Notebook: Residue Swaps in a Minibinder Against a SUKH-4 Immunity Protein

The target is the SUKH-4 immunity protein of a toxin-antitoxin system from Actinoplanes; the sequence shown may be one domain of it.

Target sequence: MITKTRRLPSVDARDLEGWAGVGNVLRLTPATVARWRVPEQARTLLVDVGLPRLDTRFIPDPQHGDEPALPTMYVIGREQITPNHVHEAGCTECGYFGLREGSGEVVYRWLRHDGDLLVNSSLQHFLYFLHKQGAASVRYEGVNEEKMMRLYERVVARLEARDPLALGDESSFWKARFSRLWG

Starting binder sequence: MSRRERLRSLFDDLIDLYEFARALLRDARRSNPDLARELQRLLKRIFVAMIYVYSFYAYIVRFRRR

Modelled complex:
């Protein structure tokens, strides 16, 4: 029997604040997430670790209600695609990140598209890889484009080892986000 | 035209293409399920391409600030 045990390094709020900056990691309250229908681990992470801002690529914007704000999806944030875009509730111009009701898988949804793009198998995986992206960005911004590209290659390799379902088909979110940087 | 402007223009064109294909899908759903299935695949590919193009745009903006 092939073991499926993959040890994912923990990420805490201090890790995220190290590159996002103090005040740029949004923690939810226990009351906000108490009735969300997602795994307890995800609710705990939203409260104890939080959601880091990564430029316009991930903007913490969690819903406040008990029911999924989008069909089958508890919204936790968005990607702002358009410069000068003024975000309003129900905006169809952003990509939305959320937790799939029940499973807690992290998905990416553009409201004009029928269907989701799987980002990660869990919020823990998502925060790990978002942390890797953010830390690499701060470390190598203004230093060396080649080193940045090599670091992103290693991040993709870590995704393959730690969350292979997120990279398992041709339309992977993280493949799309990273693979153009190689050239 | 700058690389930034070309990428933004490409992104806008992808949105237009997506909406055109979505209209074709709406028409195909009742009458041509094989075509509808292919259009759904096309829509997903355009959507992923939009993520690619935006990723390059964000990368260029980040490095061009220097």
């Amino acid at each position: 029997m092939i073991t499926k045990t993959r040890r994912l390094p923990s990420v805490d709020a201090r890790d995220l604040e190290g590159w996002a900056g103090v005040g740029n990691v949004l923690r939810l309250t226990p009351a906000t997430v108490a009735r969300w229908r997602v795994p307890e681990q995800a609710r705990t992470l939203l409260v104890d670790v939080g959601l880091p801002r990564l430029d316009t690529r991930f903007i913490p914007d969690p819903q406040h209600g008990d029911e999924p704000a989008l069909p089958t999806m508890y919204v936790i944030g968005r990607e702002q695609i358009t410069p000068n875009h003024v975000h309003e509730a129900g905006c169809t111009e952003c990509g939305y990140f959320g937790l799939r009701e029940g499973s807690g898988e992290v998905v990416y949804r553009w409201l004009r598209h029928d269907g989701d793009l799987l980002v990660n198998s869990s919020l823990q995986h998502f925060l790990y890889f978002l942390h890797k992206q953010g830390a690499a960005s701060v470390r190598y911004e203004g230093v060396n484009e080649e080193k940045m590209m090599r670091l992103y290659e290693r991040v993709v390799a870590r995704l393959e080892a730690r969350d292979p379902l997120a990279l398992g088909d041709e339309s992977s979110f993280w493949k799309a986000r990273f693979s153009r940087l190689w050239g | 035209m700058s690389r930034r402007e070309r990428l933004r223009s490409l992104f806008d064109d992808l949105i237009d293409l997506y909406e055109f294909a979505r209209a074709l899908l709406r028409d195909a759903r009742r009458s041509n399920p094989d075509l509808a299935r292919e259009l759904q695949r096309l829509l997903k590919r355009i959507f992923v391409a939009m993520i690619y193009v935006y990723s390059f745009y964000a990368y260029i903006v980040r490095f061009r600030r220097r």

Nothing here is measured: the structures are computed models of the complex, and each verdict on binding comes from how favorable the modelled interface looks.

1. Tyr52Lys, in the binder's helix 2. Once this swap is made, the interaction with the target is predicted to be strengthened. Tyr52 rests against the target's Ala176 and Ser179; Lys52 keeps both and adds Leu181. Nearby, the binder's Leu7 gains the target's Trp182 and Val53 gains Leu181, while Lys44 and Arg45 lose contacts with Ser171 and Glu170. No salt bridge forms at Lys52, so the likely benefit is a long, flexible chain that can lie along small residues while its charged end stays in water. The swap is carried forward.

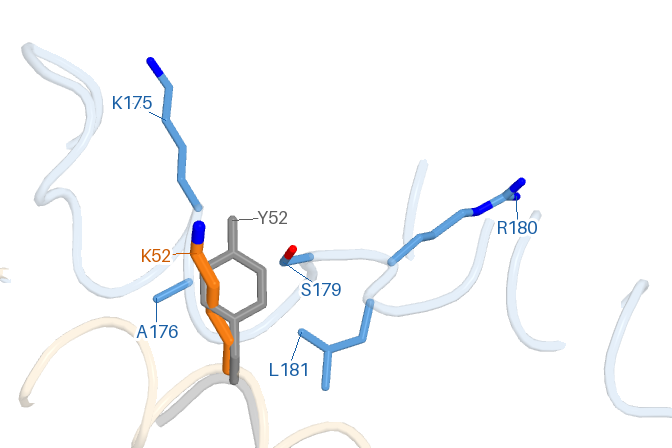
Close-up of Tyr52Lys, with the old side chain gray, the new one orange, and the target's Lys175, Ala176, Ser179, Arg180 and Leu181 blue. The close-ups each come from a single predicted structure, whose polar contacts are dashed; the discussion ignores those that don't recur across predictions.

2. Entry Leu7Phe with Phe47Tyr, one swap in each binder helix. Predicted effect: strongly unfavorable for binding. In the best design so far, Leu7 touches the target's Trp182, and Phe47 sits among Tyr108, Trp110, His113 and Leu117. The model of the double mutant is too uncertain for its new contacts to be read. Tyrosine would bring a polar hydroxyl into a largely greasy, aromatic pocket, which may hurt, but the two swaps came together and the blame cannot be divided. Neither is kept.

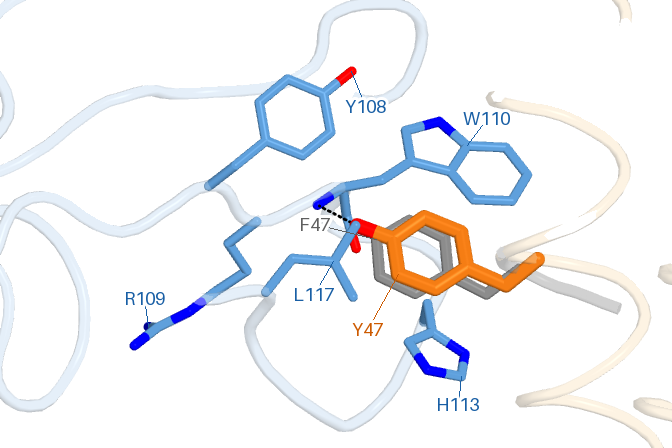
Close-up of Phe47Tyr with the target's Tyr108, Arg109, Trp110, His113 and Leu117.

3. Glu19Asp in helix 1 with Arg65Lys near the end of helix 2. Predicted binding after these swaps is about the same. Glu19 forms a salt bridge with the target's Arg112, and Asp19 forms it too. Residue 65 has no steady contact with the target in either form. Both swaps preserve charge, which probably explains the small effect. A few contacts shift elsewhere: the binder's Phe63 gains Glu141, while Ile51 loses Phe173 and Tyr59 loses Tyr152. With no clear gain, the best design so far stands.

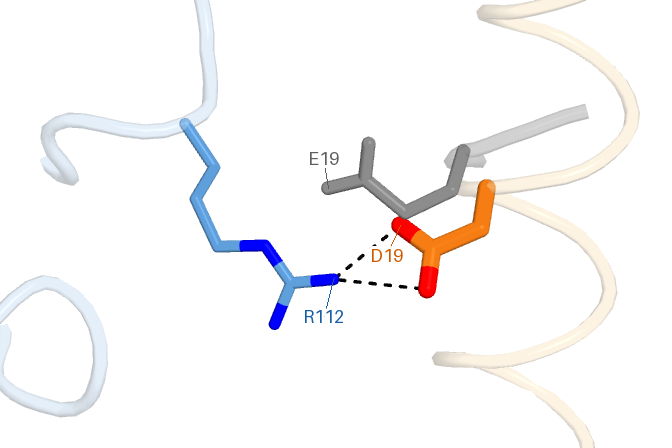
Close-up of Glu19Asp with the target's Arg112.

4. Phe47His, in helix 2. Once this swap is made, the interaction with the target is predicted to be severely undermined. Phe47 fills a pocket lined by the target's Tyr108, Trp110, His113 and Leu117. The mutant's placement is not modelled with confidence, so no replacement contacts can be named. Histidine is aromatic too, but smaller and more polar, and is probably a poor substitute for a greasy ring among these neighbors. Here the swap stands alone, so the predicted loss belongs to position 47. Phe47 stays.

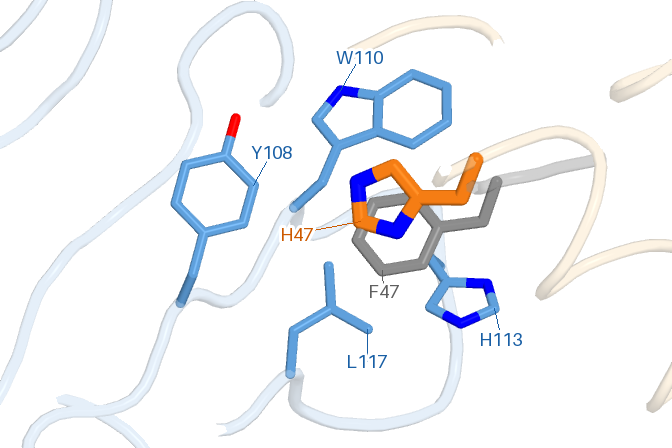
Close-up of Phe47His with the target's Tyr108, Trp110, His113 and Leu117.

5. Entry Leu43Ala, in helix 2. Predicted effect: strongly unfavorable for binding. Leu43 only grazes the target's His113, so the lost contact is far too small to account for the drop, and the mutant's own pose is uncertain. Alanine removes most of a greasy side chain; perhaps Leu43 matters more for holding the binder's helices together than for touching the target. That is a guess the contacts cannot confirm. Leu43 stays.

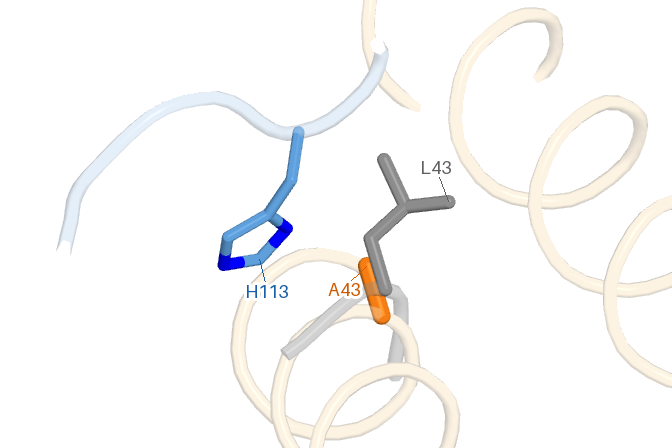
Close-up of Leu43Ala with the target's His113.

6. Ala58Leu with Tyr59Phe, neighbors in helix 2. Predicted binding after these swaps is stronger. Ala58 hardly meets the target's Arg57, whereas Leu58 lies against it. Tyr59 touches Glu145, Met148, Met149 and Tyr152 on the target and hydrogen-bonds to the backbone of Glu145; Phe59 gives up that bond but keeps all four contacts. A greasier surface facing the two methionines may outweigh the lost bond. The swaps came together, so their shares are unknown. Both are carried forward.

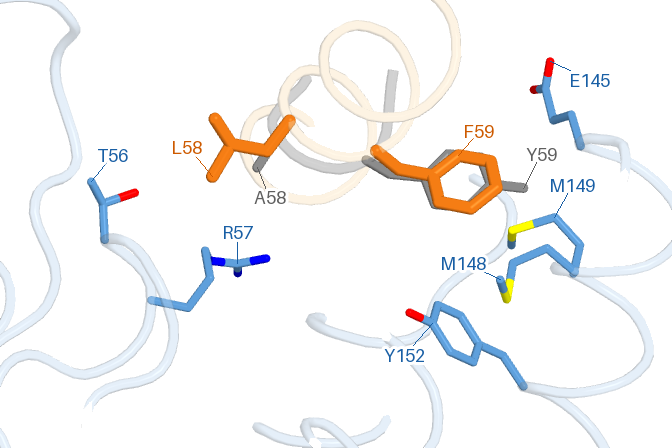
Close-up of Tyr59Phe and Ala58Leu with the target's Thr56, Arg57, Glu145, Met148, Met149 and Tyr152.

7. Leu14Phe, in helix 1. Once this swap is made, the interaction with the target is predicted to be severely undermined. Neither Leu14 nor Phe14 has a steady contact with the target. The one recorded change is nearby, where the binder's Leu10 loses the target's Trp182, and that seems too little to explain so large a drop. The bulkier ring may disturb packing within the binder, though the contacts do not show it. Leu14 stays.

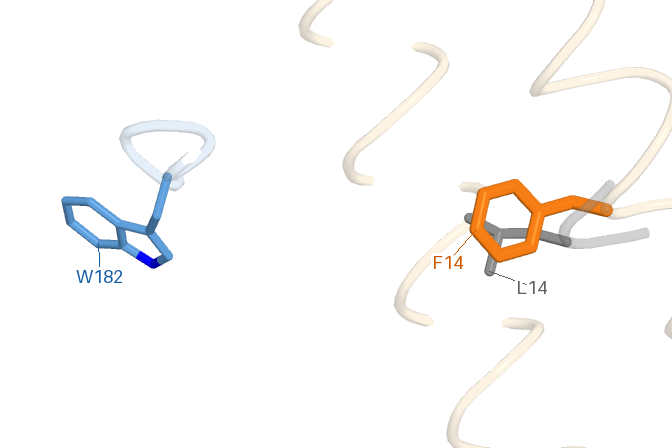
Close-up of Leu14Phe with the target's Trp182.

8. Entry Leu7Asn in helix 1 with Leu58Ala in helix 2. Predicted effect: unfavorable for binding. Leu7 has no steady target contact in the current model, and Asn7 only brushes Trp182. Leu58 lies against the target's Arg57, and Ala58 loses that contact. The binder's Ser55 also loses a hydrogen bond to Arg57, while Tyr54 gains one to Thr56. Reduced greasy surface at both positions is a plausible cause, but the pair does not reveal which swap matters more. Leu7 and Leu58 stay.

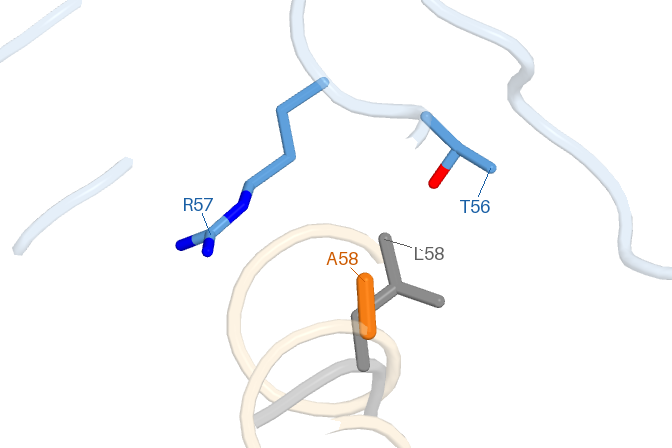
Close-up of Leu58Ala with the target's Thr56 and Arg57.

9. Phe59Tyr, in helix 2. Predicted binding after this swap is weaker. It restores the starting residue within the best design so far. Tyr59 regains the hydrogen bond to the backbone of the target's Glu145 and keeps Glu145 and Met148, but loses Met149 and Tyr152. The regained bond apparently does not repay the lost greasy and aromatic contacts. This mutant isolates position 59 and supports phenylalanine there, at least beside Leu58. Phe59 stays.

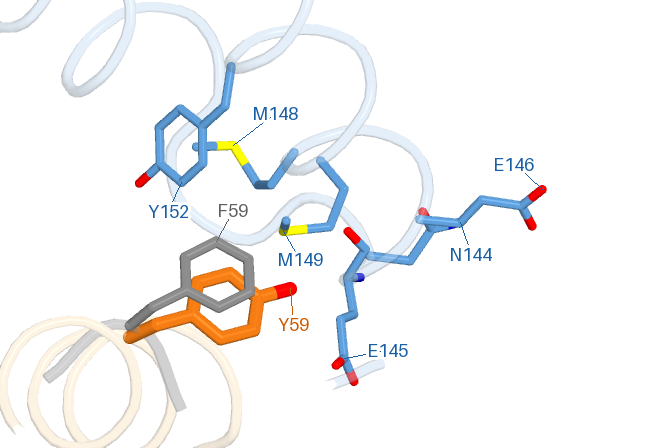
Close-up of Phe59Tyr with the target's Asn144, Glu145, Glu146, Met148, Met149 and Tyr152.

10. Val53Leu, in helix 2. Once this swap is made, the interaction with the target is predicted to be severely undermined. Val53 nestles against the target's Leu181 and Trp182; Leu53 holds neither steadily. The binder's Leu10 also loses Trp182, and Phe59 loses Tyr152. Scattered gains, such as Lys44 hydrogen-bonding to Ser171, do not compensate. Both side chains are greasy, so the added size is the likelier problem. Val53 stays.

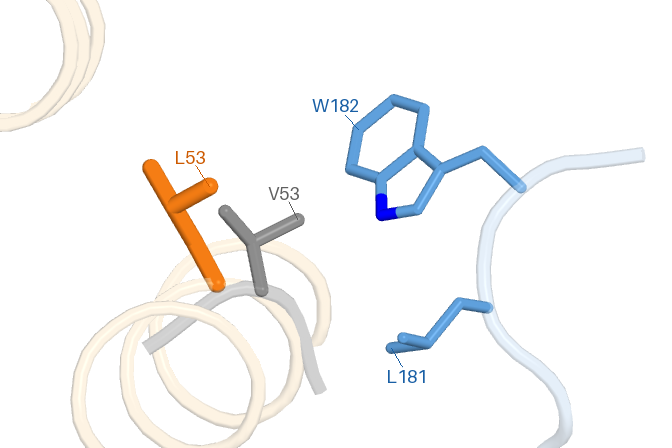
Close-up of Val53Leu with the target's Leu181 and Trp182.

11. Entry Glu19Gln, in helix 1. Predicted effect: unfavorable for binding. Glu19 forms a salt bridge with the target's Arg112, while Gln19 scarcely meets it. Glutamine is close to glutamate in size but carries no charge, so the lost attraction to a positive arginine is the probable cause. The binder's Leu10 also loses Trp182. Glu19 stays.

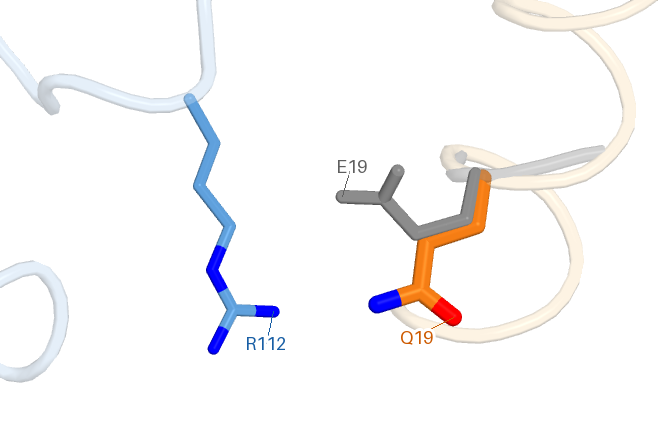
Close-up of Glu19Gln with the target's Arg112.

12. Val53Met, in helix 2. Predicted binding after this swap is far weaker. Val53 again gives up the target's Leu181 and Trp182, and Met53 finds no steady contact in their place. Leu10 loses Trp182 as well, and Ser55 loses its hydrogen bond to Arg57. Methionine is greasy but longer than valine, so, as with leucine, the site seems to have little room for extra length. Val53 stays.

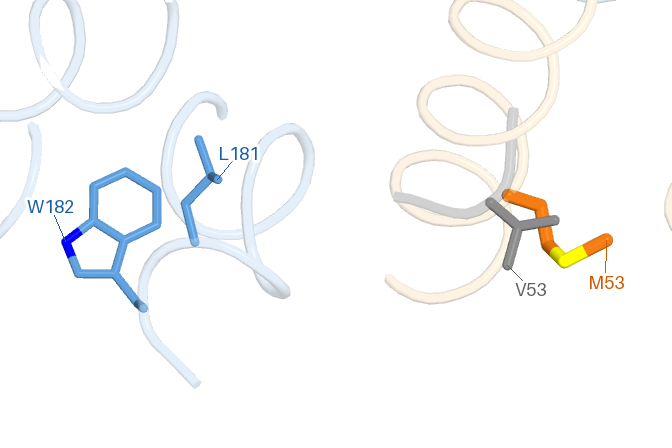
Close-up of Val53Met with the target's Leu181 and Trp182.

13. Tyr18His, in helix 1. Once this swap is made, the interaction with the target is predicted to be strengthened. Tyr18 touches the target's Trp110, Arg112 and His113, with hydrogen bonds to His113 and to the backbone of Arg112. His18 keeps Trp110 and His113, including the bond to His113, but drops Arg112. Leu10 loses Trp182 too. The contact list shrinks, so it does not explain the gain; perhaps the smaller aromatic ring simply fits better. The swap is carried forward.

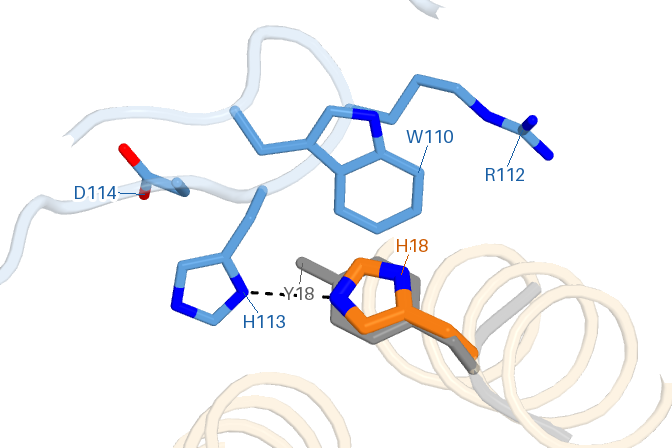
Close-up of Tyr18His with the target's Trp110, Arg112, His113 and Asp114.

14. Entry Phe56Asp, in helix 2. Predicted effect: roughly neutral for binding. Phe56 lies against the target's Leu181 and Trp182. Asp56 gives up Trp182 but forms a salt bridge with Arg180 and a hydrogen bond to the backbone of Leu181. A charged partnership seems to stand in for the lost greasy contact, leaving little net change. With no clear gain, Phe56 stays.

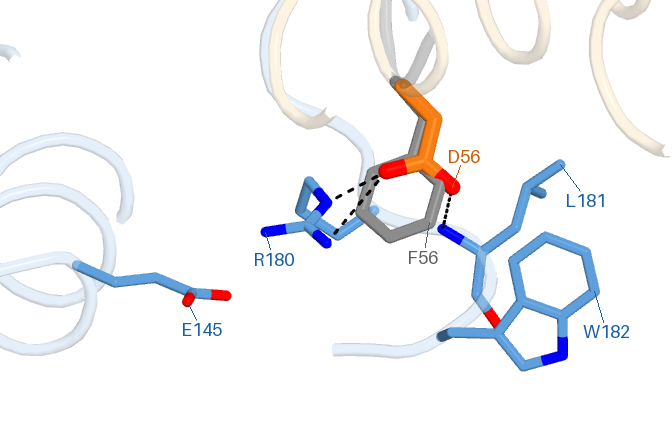
Close-up of Phe56Asp with the target's Glu145, Arg180, Leu181 and Trp182.

15. Leu58Phe with Phe63Met, both in helix 2. Predicted binding after these swaps is stronger. Leu58 reaches only the target's Arg57; Phe58 covers Arg57, Gln80 and Ile81. Phe63 touches Asn144, Glu145 and Met148, while Met63 keeps only Met148. The broader contact at 58 is the likelier source of the gain, but no mutant separates the two swaps. Both are carried forward.

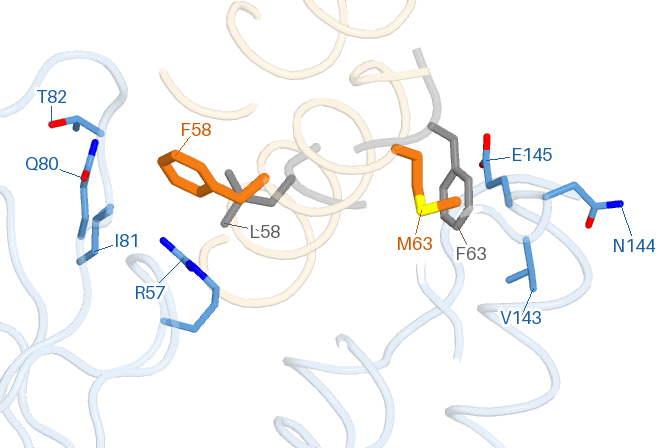
Close-up of Leu58Phe and Phe63Met with the target's Arg57, Gln80, Ile81, Thr82, Val143, Asn144 and Glu145.

16. Arg62Tyr, in helix 2. Once this swap is made, the interaction with the target is predicted to be undermined. Arg62 forms salt bridges with the target's Asp55 and Glu141. Tyr62 only skims Asp55 and Ser137, and the binder's Phe58 loses Gln80. An uncharged ring cannot replace a positive charge between two acids, which probably accounts for the loss. Arg62 stays.

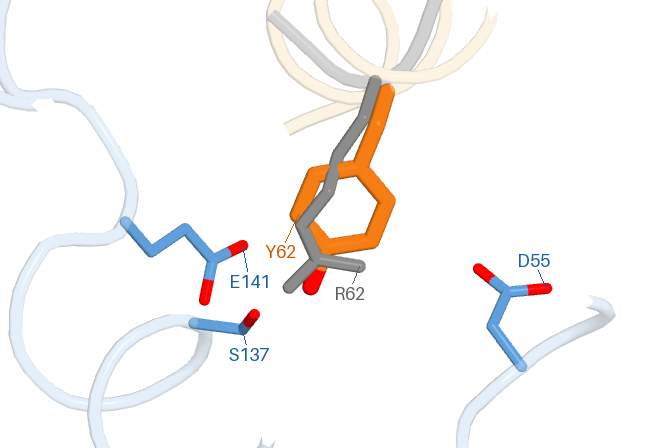
Close-up of Arg62Tyr with the target's Asp55, Ser137 and Glu141.

The overall best is therefore the mutant from entry 15, carrying Tyr18His, Tyr52Lys, Ala58Phe, Tyr59Phe and Phe63Met relative to the start. Its predicted binding is far stronger than the starting design's.

Final binder sequence: MSRRERLRSLFDDLIDLHEFARALLRDARRSNPDLARELQRLLKRIFVAMIKVYSFYFFIVRMRRR

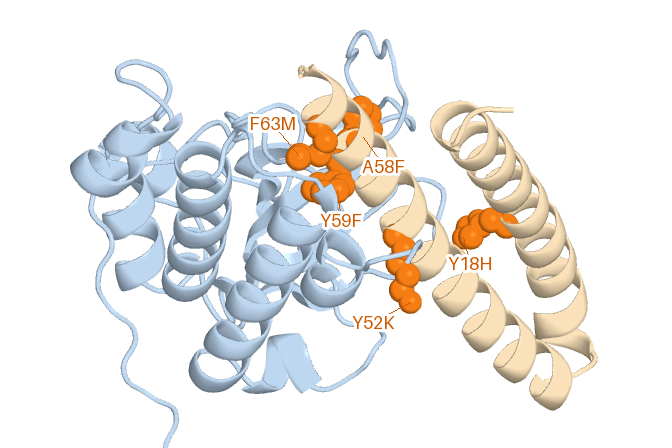
The whole final complex, with the target pale blue, the binder pale orange, and the side chains that differ from the start shown as orange spheres.

What this target wants from a binder, as far as the predictions go, is a greasy and aromatic core framed by well-placed charges. Position 47 favors phenylalanine against Tyr108, Trp110, His113 and Leu117; histidine is predicted to fail there, and tyrosine did badly in a pair. Position 53 favors compact valine beside Leu181 and Trp182, not the longer leucine or methionine. Position 59 favors phenylalanine over tyrosine near Met148, Met149 and Tyr152. Around the core, position 19 needs a negative charge for Arg112, and position 62 favors arginine between Asp55 and Glu141.

Histidine at 18 and lysine at 52 are each favored over tyrosine, while 56 tolerates either phenylalanine or aspartate. A large greasy residue at 58 and methionine at 63 look promising, but their separate effects remain unproven. The predictions also advise against trimming Leu43 or enlarging Leu14, even though neither makes much contact with the target: a quiet position is not necessarily a free one.